Student: The target is a DUF7344 domain-containing protein from Halosimplex: MQTDSVATTTEELLTAAADPQRRELLRHLRETDGEVISVPELTAAVANGDDADEREQLRVALQHVHLPKLADAGVLTFDARSSTVRDTGDERVAALLEFVETELE

The starting antibody Fv, numbered sequentially along each chain, is: VH: EVQLQQSGPELVKPGASVKVSCKASGYDITDHPMYWVKQSHGKSLEWIGYIDASEGSISYNQKFKGKATLTVDKSSSTAFMHLNSLTSEDSAVYYCARVDYEDGSVMSYWGQGTSVTVSS VL: DIVLTQSPASLAVSLGQRATISCKASQSVSKYGVNFMNWYQQKPGQPPKLLIYAASNLASAIPARFSGSGSGTDFTLNIHPVQEEDAATYYCQQEAGPPYTFGGGTKLEIK

Predicted complex (target, then binder):
């Protein structure tokens, strides 16, 4: 059976994973088993502490920079209007995150 | 549709106080923080502080602590900035502003500015 | 305080050409992998208007001839092609940490 999913290039995958914040997001999203998660929920999940200004800066970073980049790379789907996210489940993402965690960090 | 309407110009003597108002329309004033900015003639902009009426949180630029006091009256949808002990260095145009990082759009809304002139 | 230094202080650009404005921060404005640098346009007698947020994102209703780039401490606003209505003063502003400081401004004239 042919799938119509767009294959992520090596360069796109490496670029998506080149940022520590994006790697943290991707690790968390893999724990959701492909369920839809809202940006506010995702922000709360990756935030450290309760500082409202820091939390809002993180939300802006996710909504307007990181999630669009990850969606453009095809590693998740992001609906900016509803602020919802879903992991695509690309196994190469999992392998890359594991390599970075075990060999480079 | 979102508008911030500021009070009119002020001409005051040194040592006096002024209260600048900023009436918000087109949204609930408690939904977004209100920022205040100073622009002295021929100079750049300085952030004074912000007030978030939903949580009652206020943050000031340290330079303006003791000079400026920010409040919001929810019932009139109006933010206020009180400036005390005025000197000629306080002469400037003052703006209220809301910068919106909402889902799907990012906009800035600024009042028209309030000129404060401190003159003996 | 994070000091923002803009250059040039003024420039004149022919209609249809490219205007390039630099902003340099005294320390990094990067937080959460994002550069919290904004660009504003201000015309005489008017309040500032947000053009660019997070270094490179266009604010709503801003034409694509405006673009932002840079990271860490070095940022650039480009306007191409320059139009008559672009004559204004441009300010960078950081939102990485309070106080949220502005650059000194760059005046753009159309020659």
């Amino acid at each position: 059976m042919q799938t119509d999913s767009v294959a992520t290039t090596t360069e796109e995958l490496l670029t998506a994973a080149a940022d520590p914040q994006r790697r943290e997001l991707l690790r968390h999203l893999r724990e959701t088993d492909g369920e839809v998660i809202s940006v506010p929920e995702l922000t709360a999940a990756v935030a450290n502490g309760d500082d409202a200004d820091e939390r809002e800066q993180l939300r802006v970073a996710l909504q307007h920079v990181h999630l669009p980049k990850l969606a453009d790379a095809g590693v998740l789907t992001f609906d900016a209007r509803s602020s919802t996210v879903r992991d695509t489940g690309d196994e190469r993402v999992a392998a890359l995150l594991e390599f970075v965690e075990t060999e480079l960090e | 549709e979102v508008q911030l309407q500021q009070s009119g110009p002020e001409l005051v003597k040194p040592g006096a106080s002024v209260k600048v108002s900023c009436k918000a329309s087109g949204y609930d004033i408690t939904d977004h923080p209100m920022y205040w900015v100073k622009q002295s003639h021929g100079k750049s902009l300085e952030w004074i502080g912000y007030i978030d009426a939903s949580e009652g949180s206020i943050s000031y630029n340290q330079k303006f602590k003791g000079k400026a006091t920010l409040t919001v009256d929810k019932s009139s949808s109006t933010a206020f900035m009180h400036l005390n002990s005025l000197t000629s260095e306080d002469s400037a145009v003052y703006y209220c502003a809301r910068v919106d990082y909402e889902d799907g759009s990012v906009m800035s809304y600024w009042g028209q500015g309030t000129s404060v002139t401190v003159s003996s | 305080d994070i000091v923002l230094t803009q250059s040039p202080a003024s420039l004149a650009v022919s209609l249809g050409q490219r205007a390039t404005i630099s902003c340099k921060a005294s320390q990094s404005v990067s937080k959460y992998g994002v550069n919290f640098m904004n660009w504003y346009q201000q015309k005489p007698g008017q309040p500032p208007k947000l053009l660019i947020y997070a270094a490179s994102n266009l604010a709503s209703a801003i034409p694509a001839r405006f673009s932002g780039s840079g990271s860490g401490t070095d940022f650039t606003l480009n306007i191409h092609p320059v139009q008559e209505e672009d004559a204004a003063t441009y300010y960078c502003q950081q939102e990485a940490g309070p106080p949220y400081t502005f650059g000194g401004g760059t005046k753009l004239e159309i020659k």

All structures and binding changes here are computed predictions, unconfirmed by measurement.

For binding, is light-chain Y32D an improvement or a regression over the starting reference?

Tutor: A large predicted regression. In CDR-L1, Y32 lies against target Q57 and L58 and hydrogen-bonds to E54 and, through its backbone, H66. The mutant cannot be placed reliably, probably because aspartate removes the ring and brings negative charge near target E54.

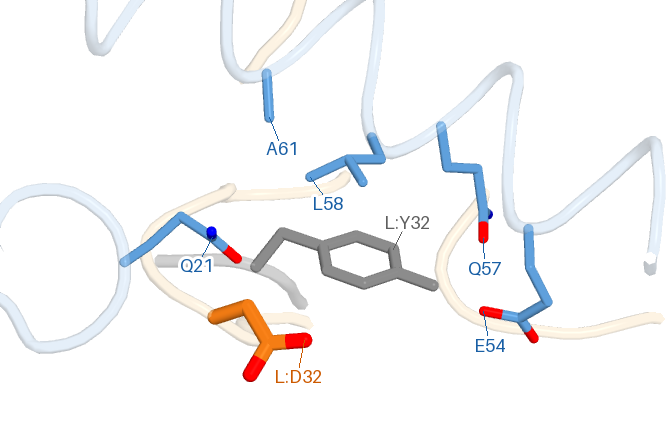
Light-chain Y32D on the reference pose, with the old side chain gray, the new orange, and target E54, Q57 and L58 blue. Only one of the repeated predictions is pictured each time, with dashes for its possible hydrogen bonds; the text follows the consensus of the predictions, so the two can differ.

Student: Is it true that light-chain F36L would leave binding unaffected?

Tutor: No, predicted binding rises sharply, and this mutant becomes the reference. F36 rests on target Q57, whereas leucine only grazes Q57 and V60. The binder shifts: heavy-chain Y35 and Y50 gain contacts with target E56, and Y50 bonds to the target's A52 backbone, while heavy-chain Y101 leaves target R59 and V60. The smaller side chain may allow a better overall seating.

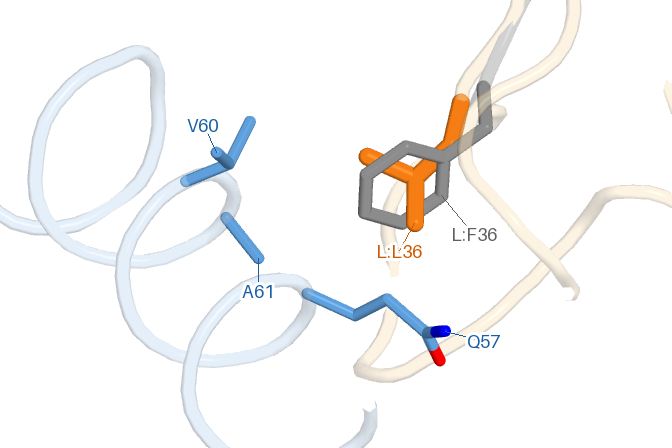
Light-chain F36L with target Q57, V60 and A61.

Student: Does heavy-chain E55H/light-chain Y53S compromise binding?

Tutor: Yes, severely, in the prediction. Histidine settles against target P40, but serine gives up most of the framework tyrosine's contact with target H64. Heavy-chain D100 also loses its salt bridge to target R59 and hydrogen bond to H64. These losses plausibly outweigh the gain, though neither edit is isolated.

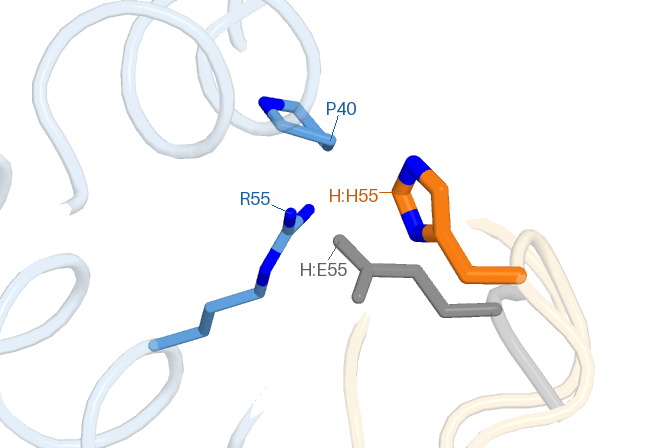
Heavy-chain E55H with target P40 and R55.

Student: Does heavy-chain Y50I/light-chain G97P hurt or help?

Tutor: It is predicted to hurt badly, leaving no dependable pose. Isoleucine cannot reproduce Y50's hydrogen bond to the target's A52 backbone, and proline may strain CDR-L3 where glycine skims target Q57. Either could be responsible.

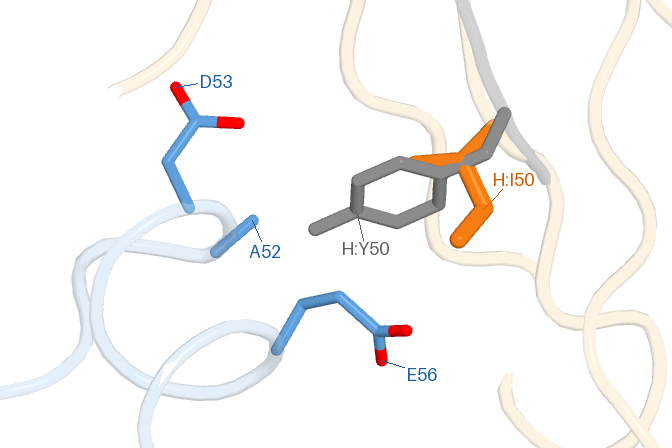
Heavy-chain Y50I on the reference pose, with target A52, D53 and E56.

Student: Does heavy-chain Y35H sacrifice binding strength?

Tutor: Yes, a great deal of predicted strength. Y35, in CDR-H1, hydrogen-bonds to target E56, and the mutant's placement is uncertain. Histidine can form hydrogen bonds too, but may be too short to reach this carboxylate.

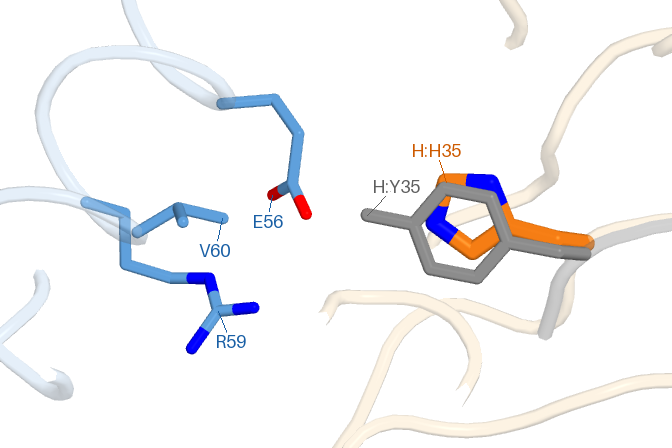
Heavy-chain Y35H on the reference pose, with target E56, R59 and V60.

Student: Is light-chain K31G/N57K an improvement or a regression?

Tutor: A large computed regression. K31 forms a salt bridge with target E54 and a hydrogen bond with Q57, while light-chain N57 brushes target V65. Neither replacement holds a steady contact. The pose shifts, and light-chain Y32 and Y100 lose hydrogen bonds to target E54 and Q57, respectively. The two edits' effects cannot be separated.

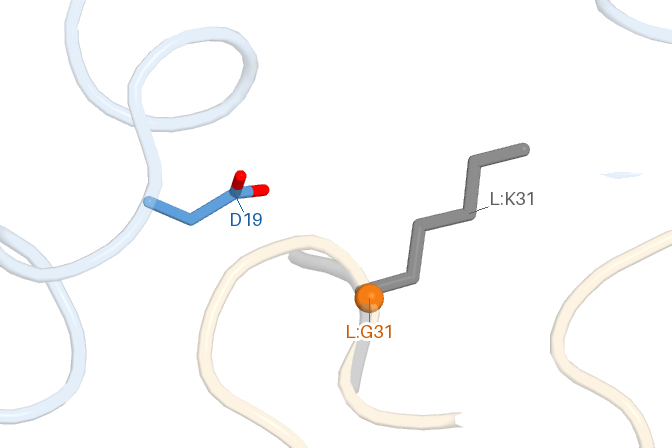
Light-chain K31G with target D19, the old binder overlaid on the new pose.

Student: Would heavy-chain I58D/V106I leave binding unaffected?

Tutor: No, binding is expected to drop. Position 58 loses its faint contact with target A52, and position 106, in CDR-H3, moves from target H64 to E56 and Q57 as the binder shifts. New packing appears elsewhere, but heavy-chain Y50 leaves target E56 and heavy-chain S59 loses its bond to target D53, apparently a poor exchange.

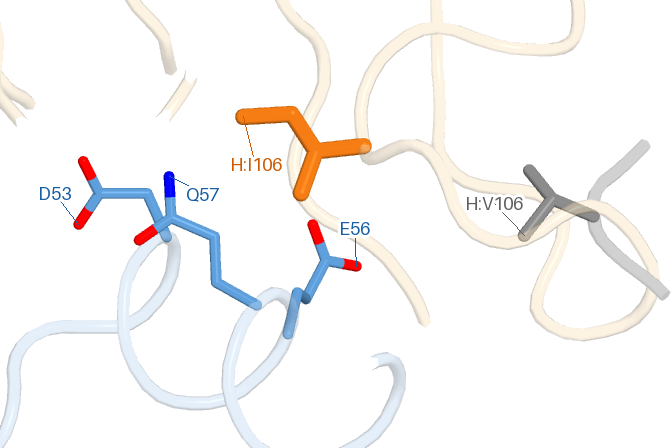
Heavy-chain V106I with target D53, E56 and Q57, the old binder overlaid on the new pose.

Student: Does light-chain E95L compromise binding?

Tutor: No, it is a predicted improvement and joins F36L in the reference. This CDR-L3 glutamate only skims target Q57 and V60, and leucine only Q57, so the contacts don't explain the gain. Perhaps it helps to remove a charge that has no partner on the target.

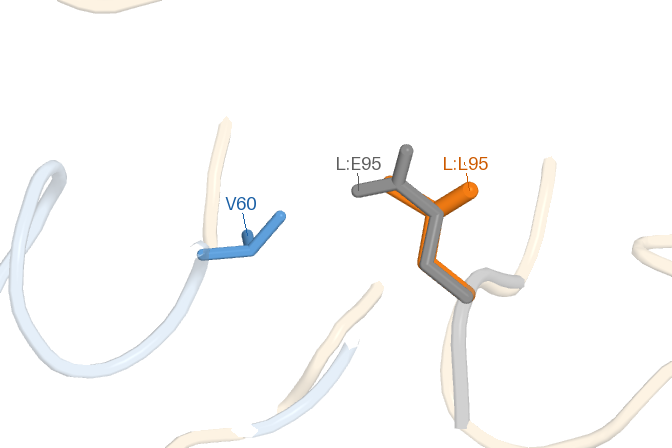
Light-chain E95L with target V60.

Student: Tell me whether light-chain Y32G hurts or helps.

Tutor: It hurts modelled binding greatly. Glycine keeps the backbone hydrogen bond to target H66 but loses the packing against Q21, Q57 and L58 and the bond to E54. The salt bridge from neighbouring light-chain K31 goes too. No charge is added here, which suggests the tyrosine side chain itself matters.

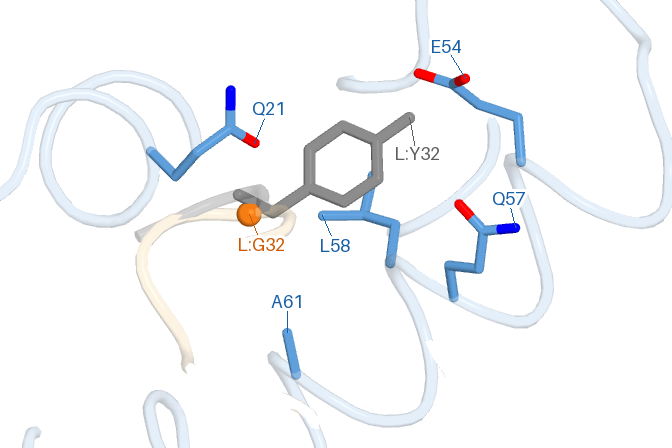
Light-chain Y32G with target Q21, E54, Q57 and L58.

Student: Does light-chain Y32E sacrifice strength?

Tutor: Yes, predicted strength falls steeply, and no trustworthy pose emerges. Glutamate reaches farther than aspartate but still offers no ring to target Q21, Q57 and L58. Losing that broad surface is the simplest explanation for all three replacements.

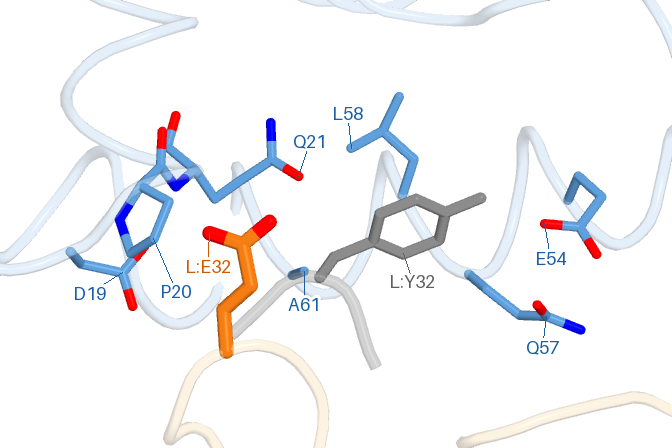
Light-chain Y32E on the reference pose, with target Q21, E54, Q57 and L58.

Student: Is light-chain V34Y an improvement or a regression?

Tutor: A major regression, as computed. V34, in CDR-L1, nestles against target A61, V65 and H66, while the mutant finds no convincing position. Tyrosine is probably too large for this helical patch.

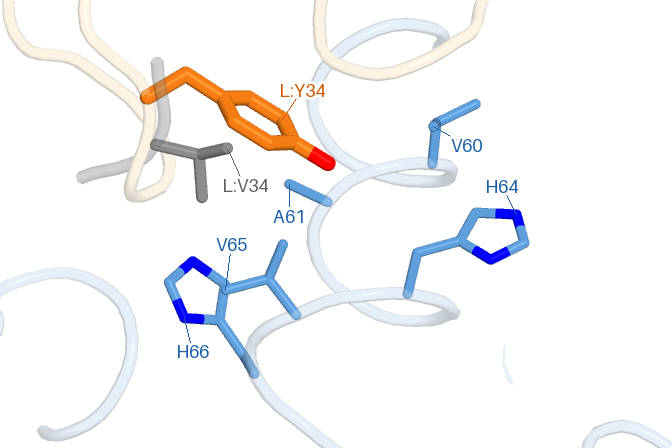
Light-chain V34Y with target A61, V65 and H66.

Student: Is it true that light-chain K31F/N57F would leave binding unchanged?

Tutor: No, predicted binding rises, and both edits enter the reference. F31 trades lysine's salt bridge and hydrogen bond for packing that spans target Q57 and L58. F57, in CDR-L2, covers target V65 and K69, where asparagine hardly reached V65. Light-chain Y32 also exchanges target E54 and Q57 for a hydrogen bond to E24 and packing against L25 and V46. More nonpolar contact may explain the gain, but the credit belongs to the pair.

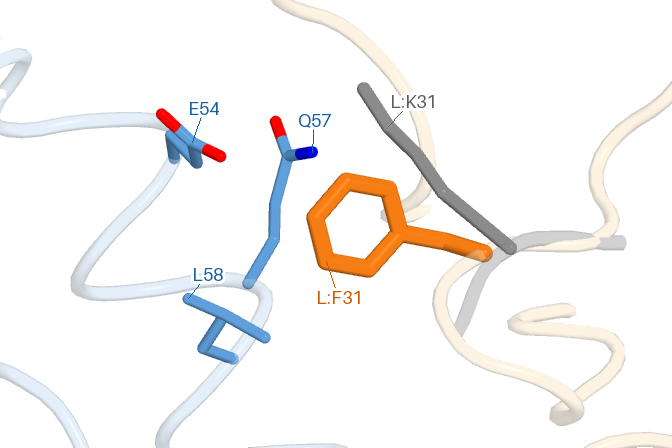
Light-chain K31F with target E54, Q57 and L58.

Student: Does light-chain L95N compromise binding?

Tutor: Yes, heavily, according to the prediction. The mutant has no reliable pose, which leucine's slight contact with target Q57 cannot explain. Since leucine outperforms both glutamate and asparagine, the position seems to prefer a nonpolar side chain.

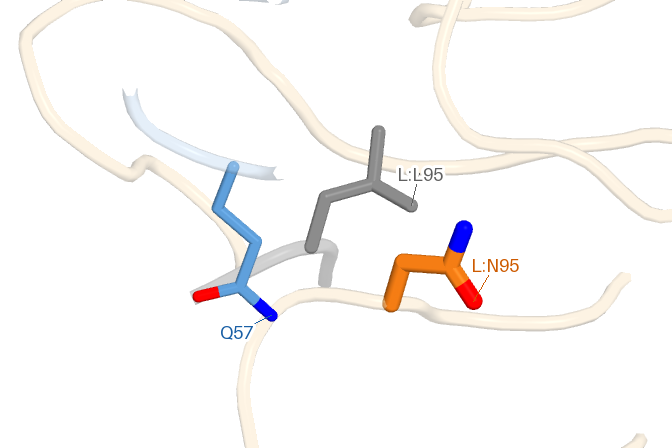
Light-chain L95N with target Q57.

Student: Does heavy-chain Y101Q/light-chain G33R hurt or help?

Tutor: It hurts predicted binding. Glutamine keeps tyrosine's contacts with target Q63, F78 and A80 and bonds to the Q63 backbone, but loses H64 and P68. Where glycine made little contact, arginine adds a salt bridge to target D19 and packing against P20 and Q21. Meanwhile, light-chain Y32 leaves target L25 and V46. The new contacts apparently don't repay the lost aromatic packing.

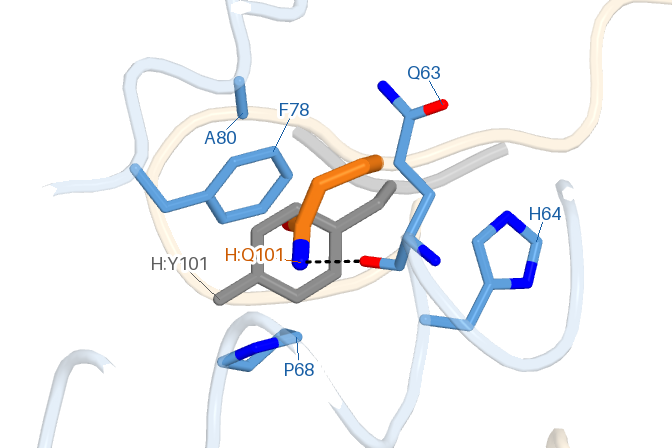
Heavy-chain Y101Q with target Q63, H64, P68, F78 and A80.

Student: Does light-chain V34I/G97L sacrifice strength?

Tutor: Yes, the expected loss is large, and the binder's placement becomes uncertain. Both edits add bulk, one against target A61, V65 and H66, the other near target Q57. Crowding would fit the earlier mutants at both positions, but either edit could be the cause.

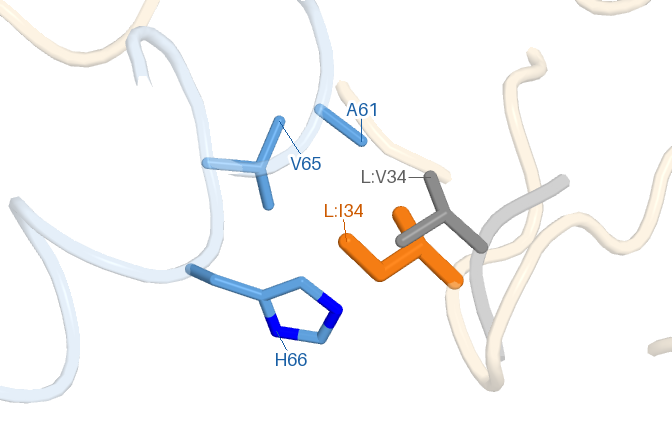
Light-chain V34I with target A61, V65 and H66.

Student: Is heavy-chain I58D alone an improvement or a regression?

Tutor: Neither; it is predicted to perform on par, so the reference keeps isoleucine. Both residues merely graze target A52 from CDR-H2. This points to V106I as the likelier cause of the earlier paired loss, although the reference has since changed.

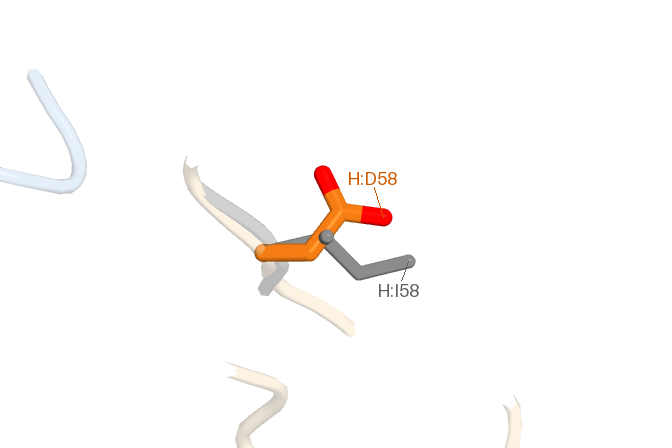
Heavy-chain I58D, with no target residue close enough to draw.

Student: Would heavy-chain S59M/light-chain F31N leave binding unaffected?

Tutor: No, computed binding drops sharply, with no credible pose. Methionine lacks the hydroxyl that serine offers target D53, and asparagine lacks the ring that lies against target Q57 and L58. Either loss could matter.

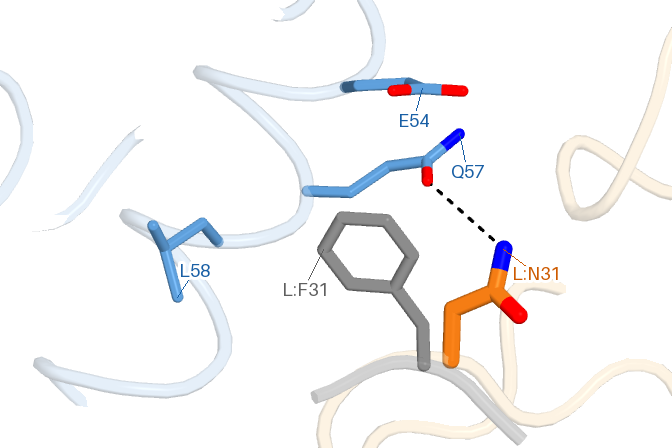
Light-chain F31N with target E54, Q57 and L58.

Student: Does light-chain F31R compromise binding?

Tutor: Yes, predicted binding weakens. Phenylalanine's packing against target Q57 and L58 gives way to glancing contact with Q57 and A61, and arginine doesn't recover lysine's salt bridge. Light-chain Y32 returns to target Q57, losing E24, L25 and V46. F31 therefore seems both to pack directly and to position its neighbour.

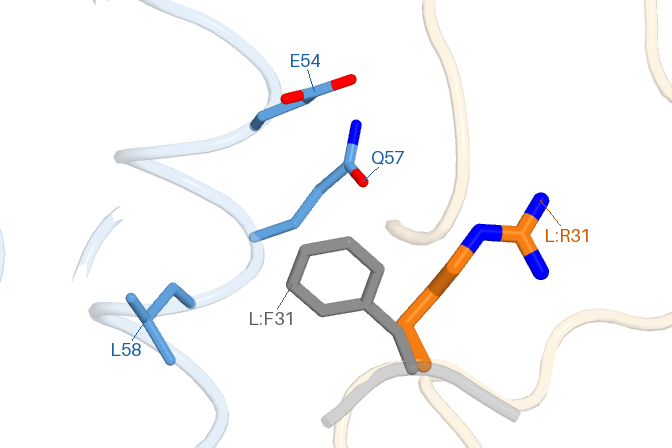
Light-chain F31R with target E54, Q57 and L58.

Student: Which design is best overall?

Tutor: The one carrying light-chain K31F/F36L/N57F/E95L, predicted to bind far better than the start, with a confidently modelled interface: VH: EVQLQQSGPELVKPGASVKVSCKASGYDITDHPMYWVKQSHGKSLEWIGYIDASEGSISYNQKFKGKATLTVDKSSSTAFMHLNSLTSEDSAVYYCARVDYEDGSVMSYWGQGTSVTVSS VL: DIVLTQSPASLAVSLGQRATISCKASQSVSFYGVNLMNWYQQKPGQPPKLLIYAASFLASAIPARFSGSGSGTDFTLNIHPVQEEDAATYYCQQLAGPPYTFGGGTKLEIK

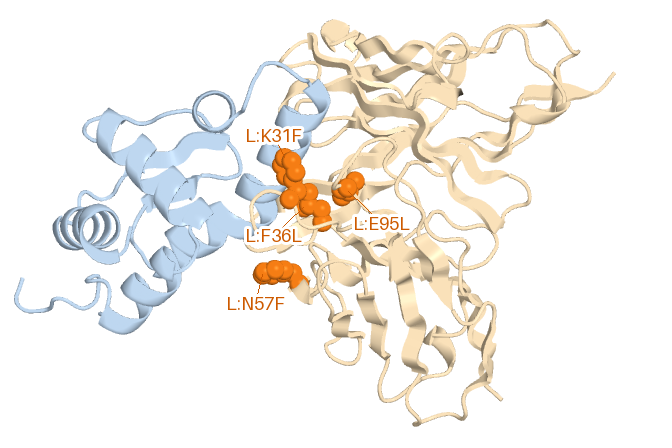
The final complex, with the target pale blue, the binder pale orange and side chains differing from the start as orange spheres.

Student: What does this target want from a binder?

Tutor: On the light chain, the predictions favor aromatic rings against the target's helices. Y32 is central, touching target Q21, E24, L25, V46, L58, L62 and H66. Phenylalanines at light-chain 31 and 57 extend the packing, though the latter's benefit is never isolated. A compact valine suits light-chain 34, and leucine suits 36 and 95 despite little direct contact.

On the heavy chain, they favor keeping hydrogen-bond donors, Y35, Y50 and S59, facing target E56, A52 and D53, respectively. The patch around target H64 is held by heavy-chain D100, Y101 and V106 and light-chain Y53. Apart from Y35, the support for these comes from contacts and paired edits.

The predictions argue against removing the ring at light-chain 31 or 32, enlarging 34, making 95 polar, or shortening heavy-chain Y35. Adding a salt bridge is not expected to be enough when aromatic packing is lost in the exchange.